Side-chain swaps in a nanobody against a DUF1492 protein

The site on this DUF1492 domain-containing protein from Succinivibrionaceae posed a problem of mixed chemistry. Its mostly helical surface set acidic and basic side chains among alanines and larger nonpolar groups. A nanobody had to cover the greasy parts without stranding charges away from water or a partner. All structures were generated by a model, and every effect on binding was predicted from them rather than measured.

Target sequence: MNAKEFLSRGINLERHVRNLTNEIEHYRSLVNNCSVTYSDMPKSTTENYKLEDCTQKIIDLQKELSDAMADLVDVKCAITRAIHKIGNYDYEDLLVKRYVFCETWEKIAEDMNYELRYIHKLHGKALRELKFFS

Starting nanobody: QLQLVESGGGLVQPGGSLRLSCEASGFDVGKYSMGWYRQAPGKQRELVAFIRGKYVIFYADSVKGRFTISRDNAKNTVYLQMNSLRPEDTAIYYCATGEDMLLILGGEPDYWGKGTPVTVSS

Predicted starting complex, target first:
Amino acid sequence: MNAKEFLSRGINLERHVRNLTNEIEHYRSLVNNCSVTYSDMPKSTTENYKLEDCTQKIIDLQKELSDAMADLVDVKCAITRAIHKIGNYDYEDLLVKRYVFCETWEKIAEDMNYELRYIHKLHGKALRELKFFS
Amino acid sequence: QLQLVESGGGLVQPGGSLRLSCEASGFDVGKYSMGWYRQAPGKQRELVAFIRGKYVIFYADSVKGRFTISRDNAKNTVYLQMNSLRPEDTAIYYCATGEDMLLILGGEPDYWGKGTPVTVSS
Repeated sequence: MNAKEFLSRGINLERHVRNLTNEIEHYRSLVNNCSVTYSDMPKSTTENYKLEDCTQKIIDLQKELSDAMADLVDVKCAITRAIHKIGNYDYEDLLVKRYVFCETWEKIAEDMNYELRYIHKLHGKALRELKFFS
Repeated sequence: QLQLVESGGGLVQPGGSLRLSCEASGFDVGKYSMGWYRQAPGKQRELVAFIRGKYVIFYADSVKGRFTISRDNAKNTVYLQMNSLRPEDTAIYYCATGEDMLLILGGEPDYWGKGTPVTVSS
């Protein structure tokens, strides 16, 4: 297994969770607009069908979000446990910031008070200490 | 009690395909980490593919693009589709499971099947 590939799964899955959250908010906005728009008039069968479609879509997305969040917790726990086996404070701090908190390289350099070039050097060293399957 | 029963192994020519099945009883495959392992003669048992939840799937570099792990929760079964088989894929293939994500960290599975032999030769 490539350690960088596995670490990147956490970043990708966090992005997926954010996208699902945004999609749910979008459909909730559509439902609210439908309710307000049609509250003063009798609703047609077609408009009731569209509202039911949006509501069902929200339910489906909430299920997918719940599954994705559960998986994200599992991935981050596995990543965190692997990082803590390294036993080097700087390596662990950097890897946690990058792969658990999903910070940008620029933010990490700022937070650790290192030059960006040195952060990339430190990252290469930290990855060599990281073992998932031993 | 808890059992894992593999099937689908056999003799196949290079370039061929096999589909391995692992039927589980005594637990829900959707709630556990499930892995396929293999052991060639004289070698250590190695992880081939791993599935947990909906989004956590892993393949060993030696099988990426050729093997696909999948799960059918209704049948409580995990599958390994093996395509483009090579002689170096010859091994006994084991289905295995363990609590939580320890398999990702290189932990040992808690439960193993009996194994199904796969031979790839011309």

Residues were numbered sequentially along each chain, not by an antibody scheme. In the starting design, the binder's CDR2 placed Y55 against target L13, H16, D67, A68 and D71, and paired R52 with target D74. From CDR3, I104 lay against target F6 and A78, and binder L105 against target A78, R81 and A82. Each mutant was made from the baseline, meaning the best design so far, and compared with it.

Mutant 1. G53->M in CDR2 had a negative predicted effect. The glycine had only grazed target D71, and with methionine the model found no reliable placement for the binder. The loop may have needed glycine's small size or backbone freedom.

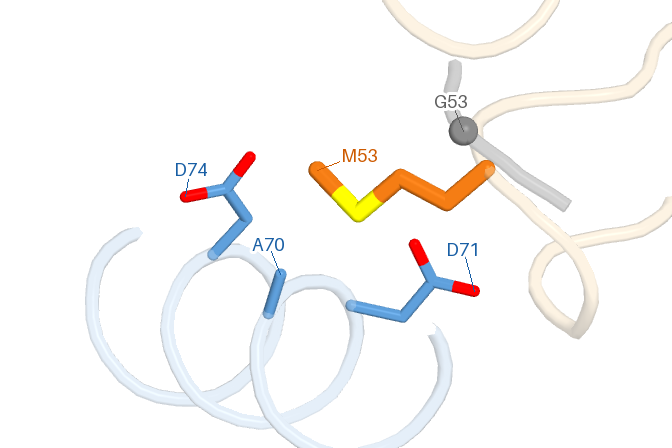
G53->M, with the old residue in gray, the new one in orange, and target A70, D71 and D74 in blue. Dashes in these pictures mark polar contacts in a single prediction; the text counts only contacts that most of the models share.

Mutant 2. For Y55->R in CDR2, the predicted effect was negative. Besides its broad packing, the tyrosine had made hydrogen bonds to target H16 and E64 and a backbone hydrogen bond to target D71. Arginine gave no trustworthy complex, suggesting that a positive charge near these acids could not make up for the ring.

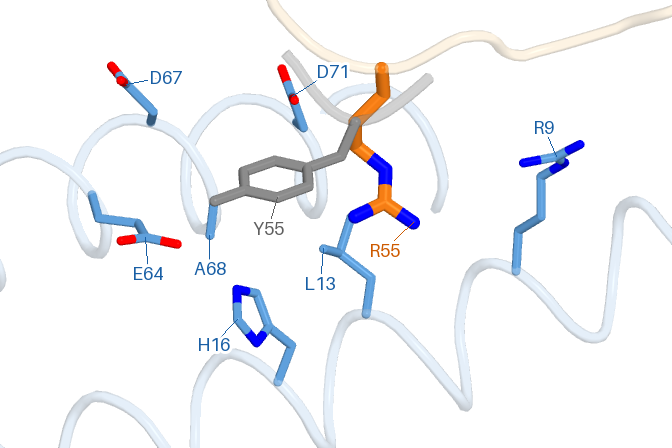
Y55->R laid onto the earlier design's pose, among target R9, L13, H16, E64, D67, A68 and D71.

Mutant 3. I104->F in CDR3 had a large positive predicted effect, and this mutant became the baseline. Whereas isoleucine had rested on target F6 and A78, phenylalanine merely brushed target M1. Elsewhere, binder D100 gained a salt bridge to target R81 and binder M101 settled onto target F6 and V75, while binder Y55 lost its hydrogen bonds to target H16 and E64. The benefit probably came from a rearranged CDR3, since the new ring itself touched so little.

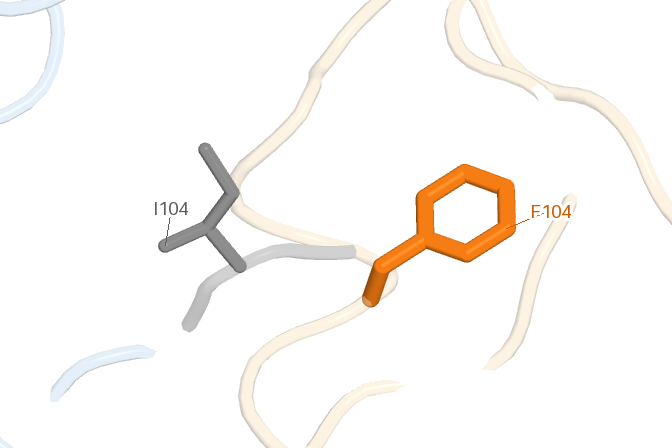
I104->F, with the old binder laid onto the new pose and no target residue close enough to draw.

Mutant 4. The predicted effect of Y55->L was strongly negative. In the new baseline the tyrosine still spanned target L13, H16, D67, A68 and D71, but the leucine mutant could not be placed with confidence. Nonpolar character alone seemed a poor substitute for a broad, flat ring.

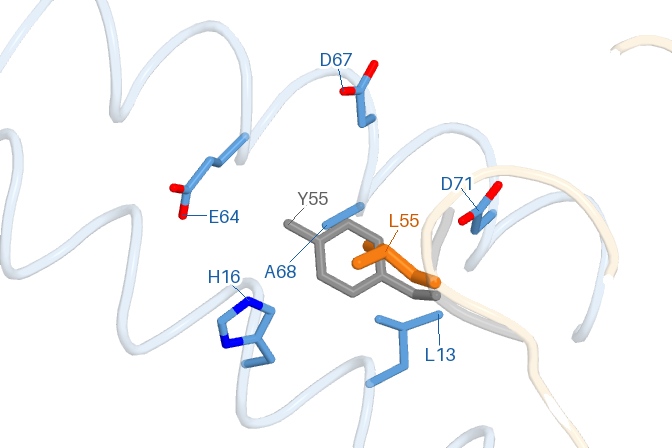
Y55->L laid onto the earlier design's pose, with target L13, H16, E64, D67, A68 and D71.

Mutant 5. L102->V in CDR3 gave a negative predicted effect. Leucine had reached target F6, A78 and F132, while valine only skimmed target R81. Binder Y55 regained its hydrogen bond to target E64 and binder V56 met target D71, but binder K54 lost a salt bridge to target D67. Valine was probably too short for the nonpolar patch.

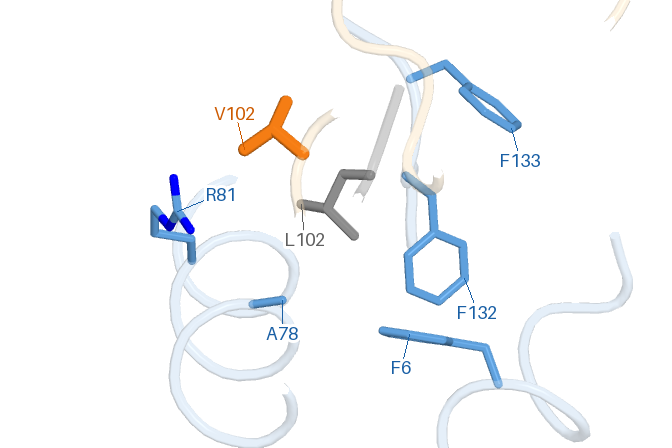
L102->V beside target F6, A78, R81, F132 and F133.

Mutant 6. With L102->W, the predicted effect was negative. Tryptophan kept target F6 and A78 and traded target F132 for D74 and V75. The binder shifted, and its M101 lost contact with target F6, D74 and V75. The bulky ring appeared to take over surface that its neighbor had already covered.

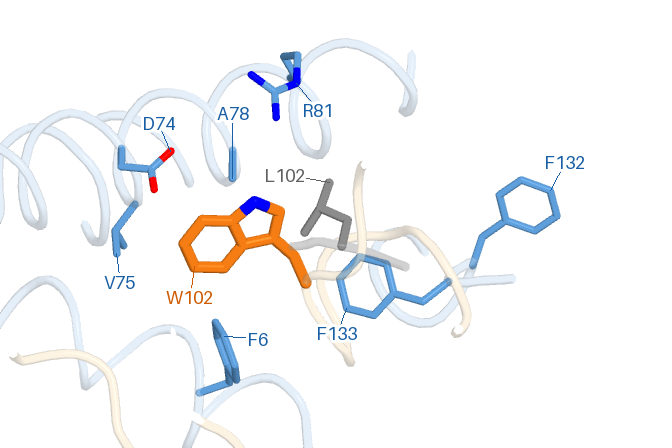
L102->W with target F6, D74, V75, A78, R81, F132 and F133.

Mutant 7. L102->S had a large negative predicted effect. Serine held no lasting contact in place of leucine's packing, and binder L105 came away from target M1, although the hydrogen bond from binder Y55 to target E64 returned. A small polar group presumably covered this patch even less well than valine had.

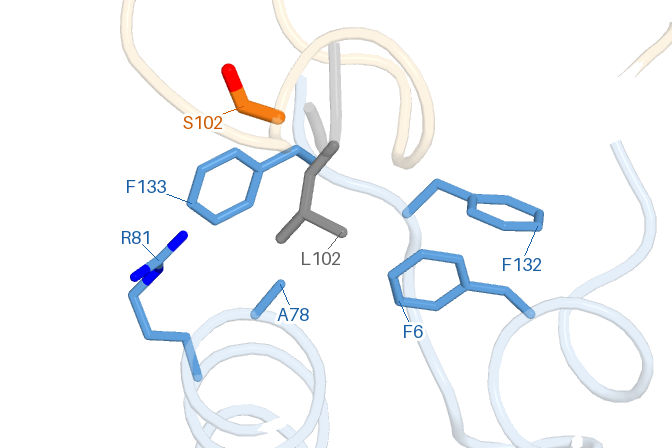
L102->S near target F6, A78, R81, F132 and F133.

Mutant 8. G53->H produced a strongly negative predicted effect. Glycine's faint contact with target D71 gave way to an uncertain binding arrangement. Together with the methionine result, this pointed to tight space or a loop shape dependent on glycine, though the contacts could not distinguish the two.

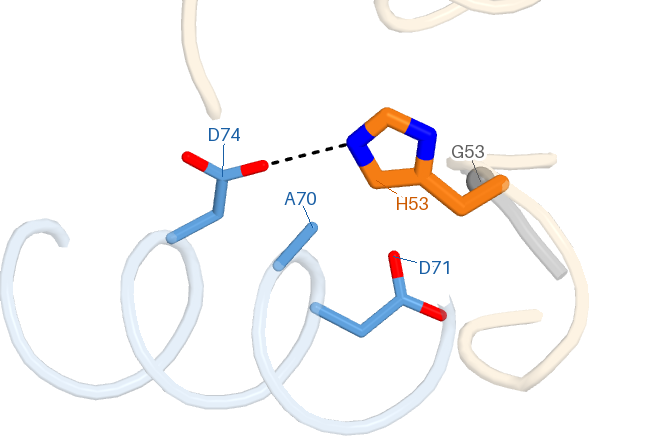
G53->H next to target A70, D71 and D74.

Mutant 9. For M101->K in CDR3, the predicted effect was large and negative. Methionine had lain across target F6, D74, V75 and A78, and lysine yielded no dependable pose. Burying a charge on this largely nonpolar surface probably cost more than pairing with target D74 could repay.

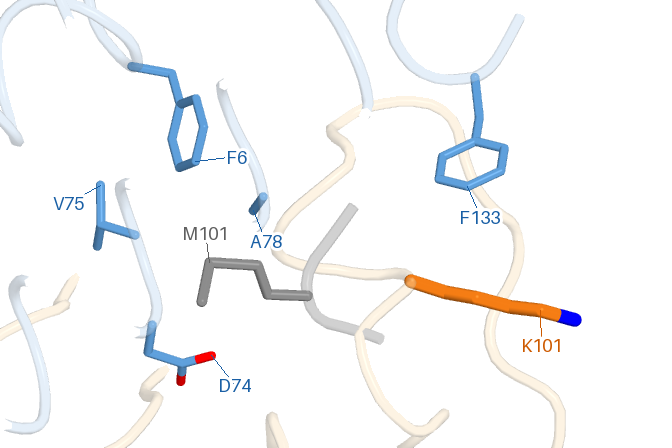
M101->K laid onto the earlier design's pose, with target F6, D74, V75, A78 and F133.

Mutant 10. Y55->D had a strongly negative predicted effect. No convincing complex emerged to replace the tyrosine's contacts. Aspartate removed the ring, as arginine and leucine had, and may also have been repelled by target D67 and D71.

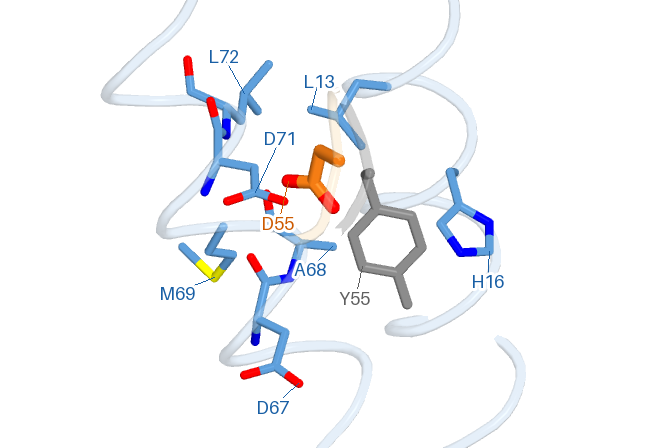
Y55->D laid onto the earlier design's pose, with target residues including L13, H16, D67 and D71.

Mutant 11. The predicted effect of G106->M in CDR3 was positive, and the swap joined I104->F in the baseline. Glycine had scarcely reached target F133, whereas methionine lay against target K85 and F132. Binder V56 gained contact with target D71, and binder L102 with target R81. In exchange, binder M101 left target F6 and binder L105 left target F132. A flexible nonpolar chain plausibly suited both the phenylalanine ring and the hydrocarbon stem of the lysine.

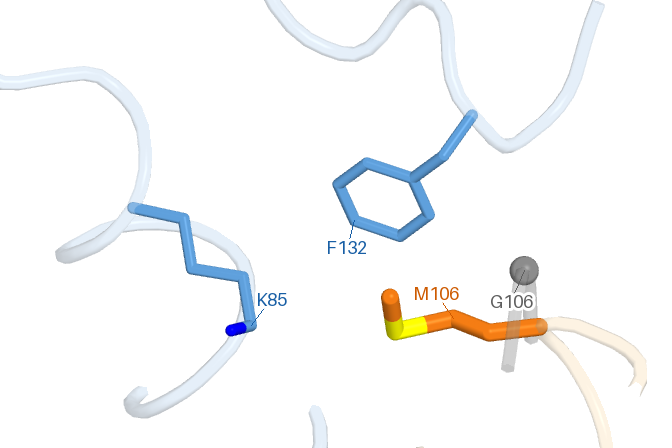
G106->M, with the old binder laid onto the new pose, beside target K85 and F132.

Mutant 12. M106->F had a negative predicted effect. The ring met target L130 and F133 instead of K85 and F132. Binder M101 recovered target F6, but binder V56 lost target D71. The rigid side chain apparently could not follow methionine's path.

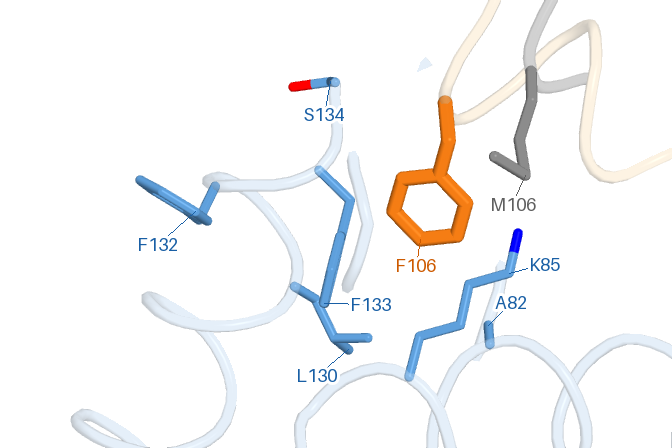
M106->F among target A82, K85, L130, F132, F133 and S134.

Mutant 13. R52->Y in CDR2 was roughly neutral in its predicted effect and was not kept. The salt bridge to target D74 became a hydrogen bond and packing with the same residue. Binder L47 and L105 picked up target M1 and F133, respectively, while binder L102 lost target A78. One polar partner for the aspartate seemed about as useful as the other.

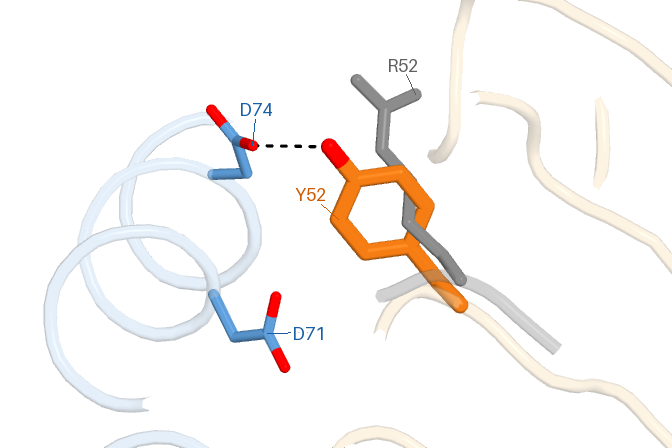
R52->Y with target D71 and D74.

Mutant 14. For I57->R in CDR2, the predicted effect was about neutral, so the baseline stood. Isoleucine's backbone hydrogen bond to target R9 gave way to a glancing contact, while binder L102 and L105 both gained target F133. These changes may have offset each other.

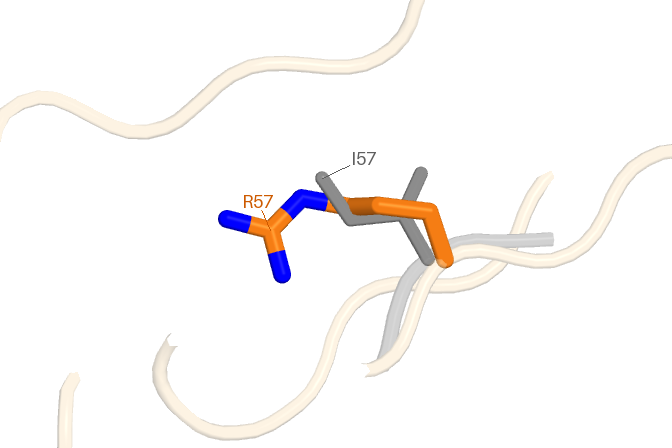
I57->R, with no target residue near enough to be drawn.

Mutant 15. F58->L in CDR2 had essentially no predicted effect and was not carried forward. Leucine retained target M1 and F6 but not R9, and binder L105 lost target M1. A smaller nonpolar side chain appeared sufficient here.

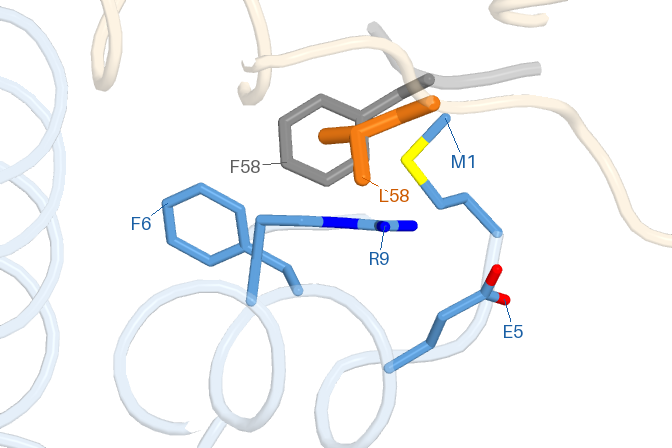
F58->L beside target M1, E5, F6 and R9.

Mutant 16. L102->I gave a negative predicted effect. In this baseline leucine sat against target A78, R81 and A82, whereas isoleucine contacted target F6, A78 and F132. Binder M101 gained target F6 and lost target A78. Because the two side chains were equal in size, branching next to the backbone was a likely cause.

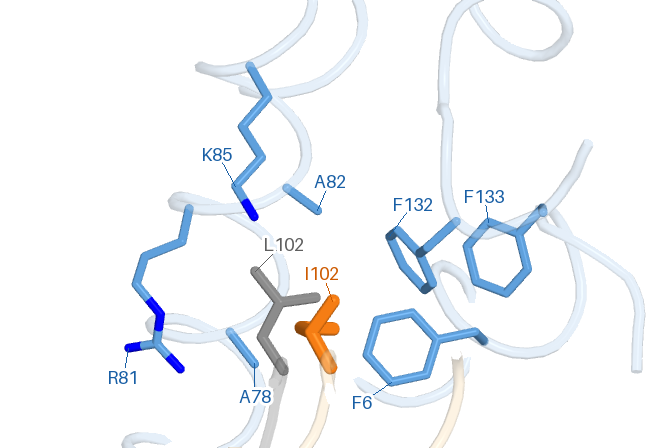
L102->I with target F6, A78, R81, A82, K85, F132 and F133.

The best design overall was I104->F/G106->M. Its predicted binding was far better than that of the starting nanobody, and its interface was modelled with moderate confidence.

Final nanobody: QLQLVESGGGLVQPGGSLRLSCEASGFDVGKYSMGWYRQAPGKQRELVAFIRGKYVIFYADSVKGRFTISRDNAKNTVYLQMNSLRPEDTAIYYCATGEDMLLFLMGEPDYWGKGTPVTVSS

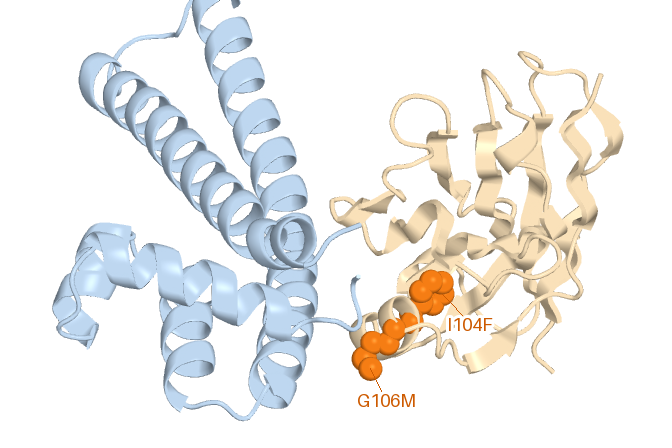
The whole final complex, with the target in pale blue, the binder in pale orange, and the side chains from I104->F/G106->M as orange spheres.

For this target, the predictions favored an interface shared between CDR2 and CDR3. In CDR2 they favored glycine at 53 and tyrosine at 55, whose ring covered the surface around target L13, H16 and A68. Other positions were more forgiving: arginine or tyrosine at 52 facing target D74, isoleucine or arginine at 57, and phenylalanine or leucine at 58 against target M1 and F6.

In CDR3 they favored nonpolar side chains of particular shapes: methionine at 101 over target V75 and A78, leucine at 102 by target A78, R81 and A82, and methionine at 106 against target K85 and F132. Phenylalanine was preferred at 104, apparently for its influence on the loop. Salt bridges from binder D100 to target R81 and from binder K64 to target E5 were present but never tested by a swap, as was the packing of binder L105 on target M1 and F6. The predictions argued against bulk at 53, loss of the ring at 55, lysine at 101, a smaller, bulkier or beta-branched residue at 102, and phenylalanine in place of methionine at 106.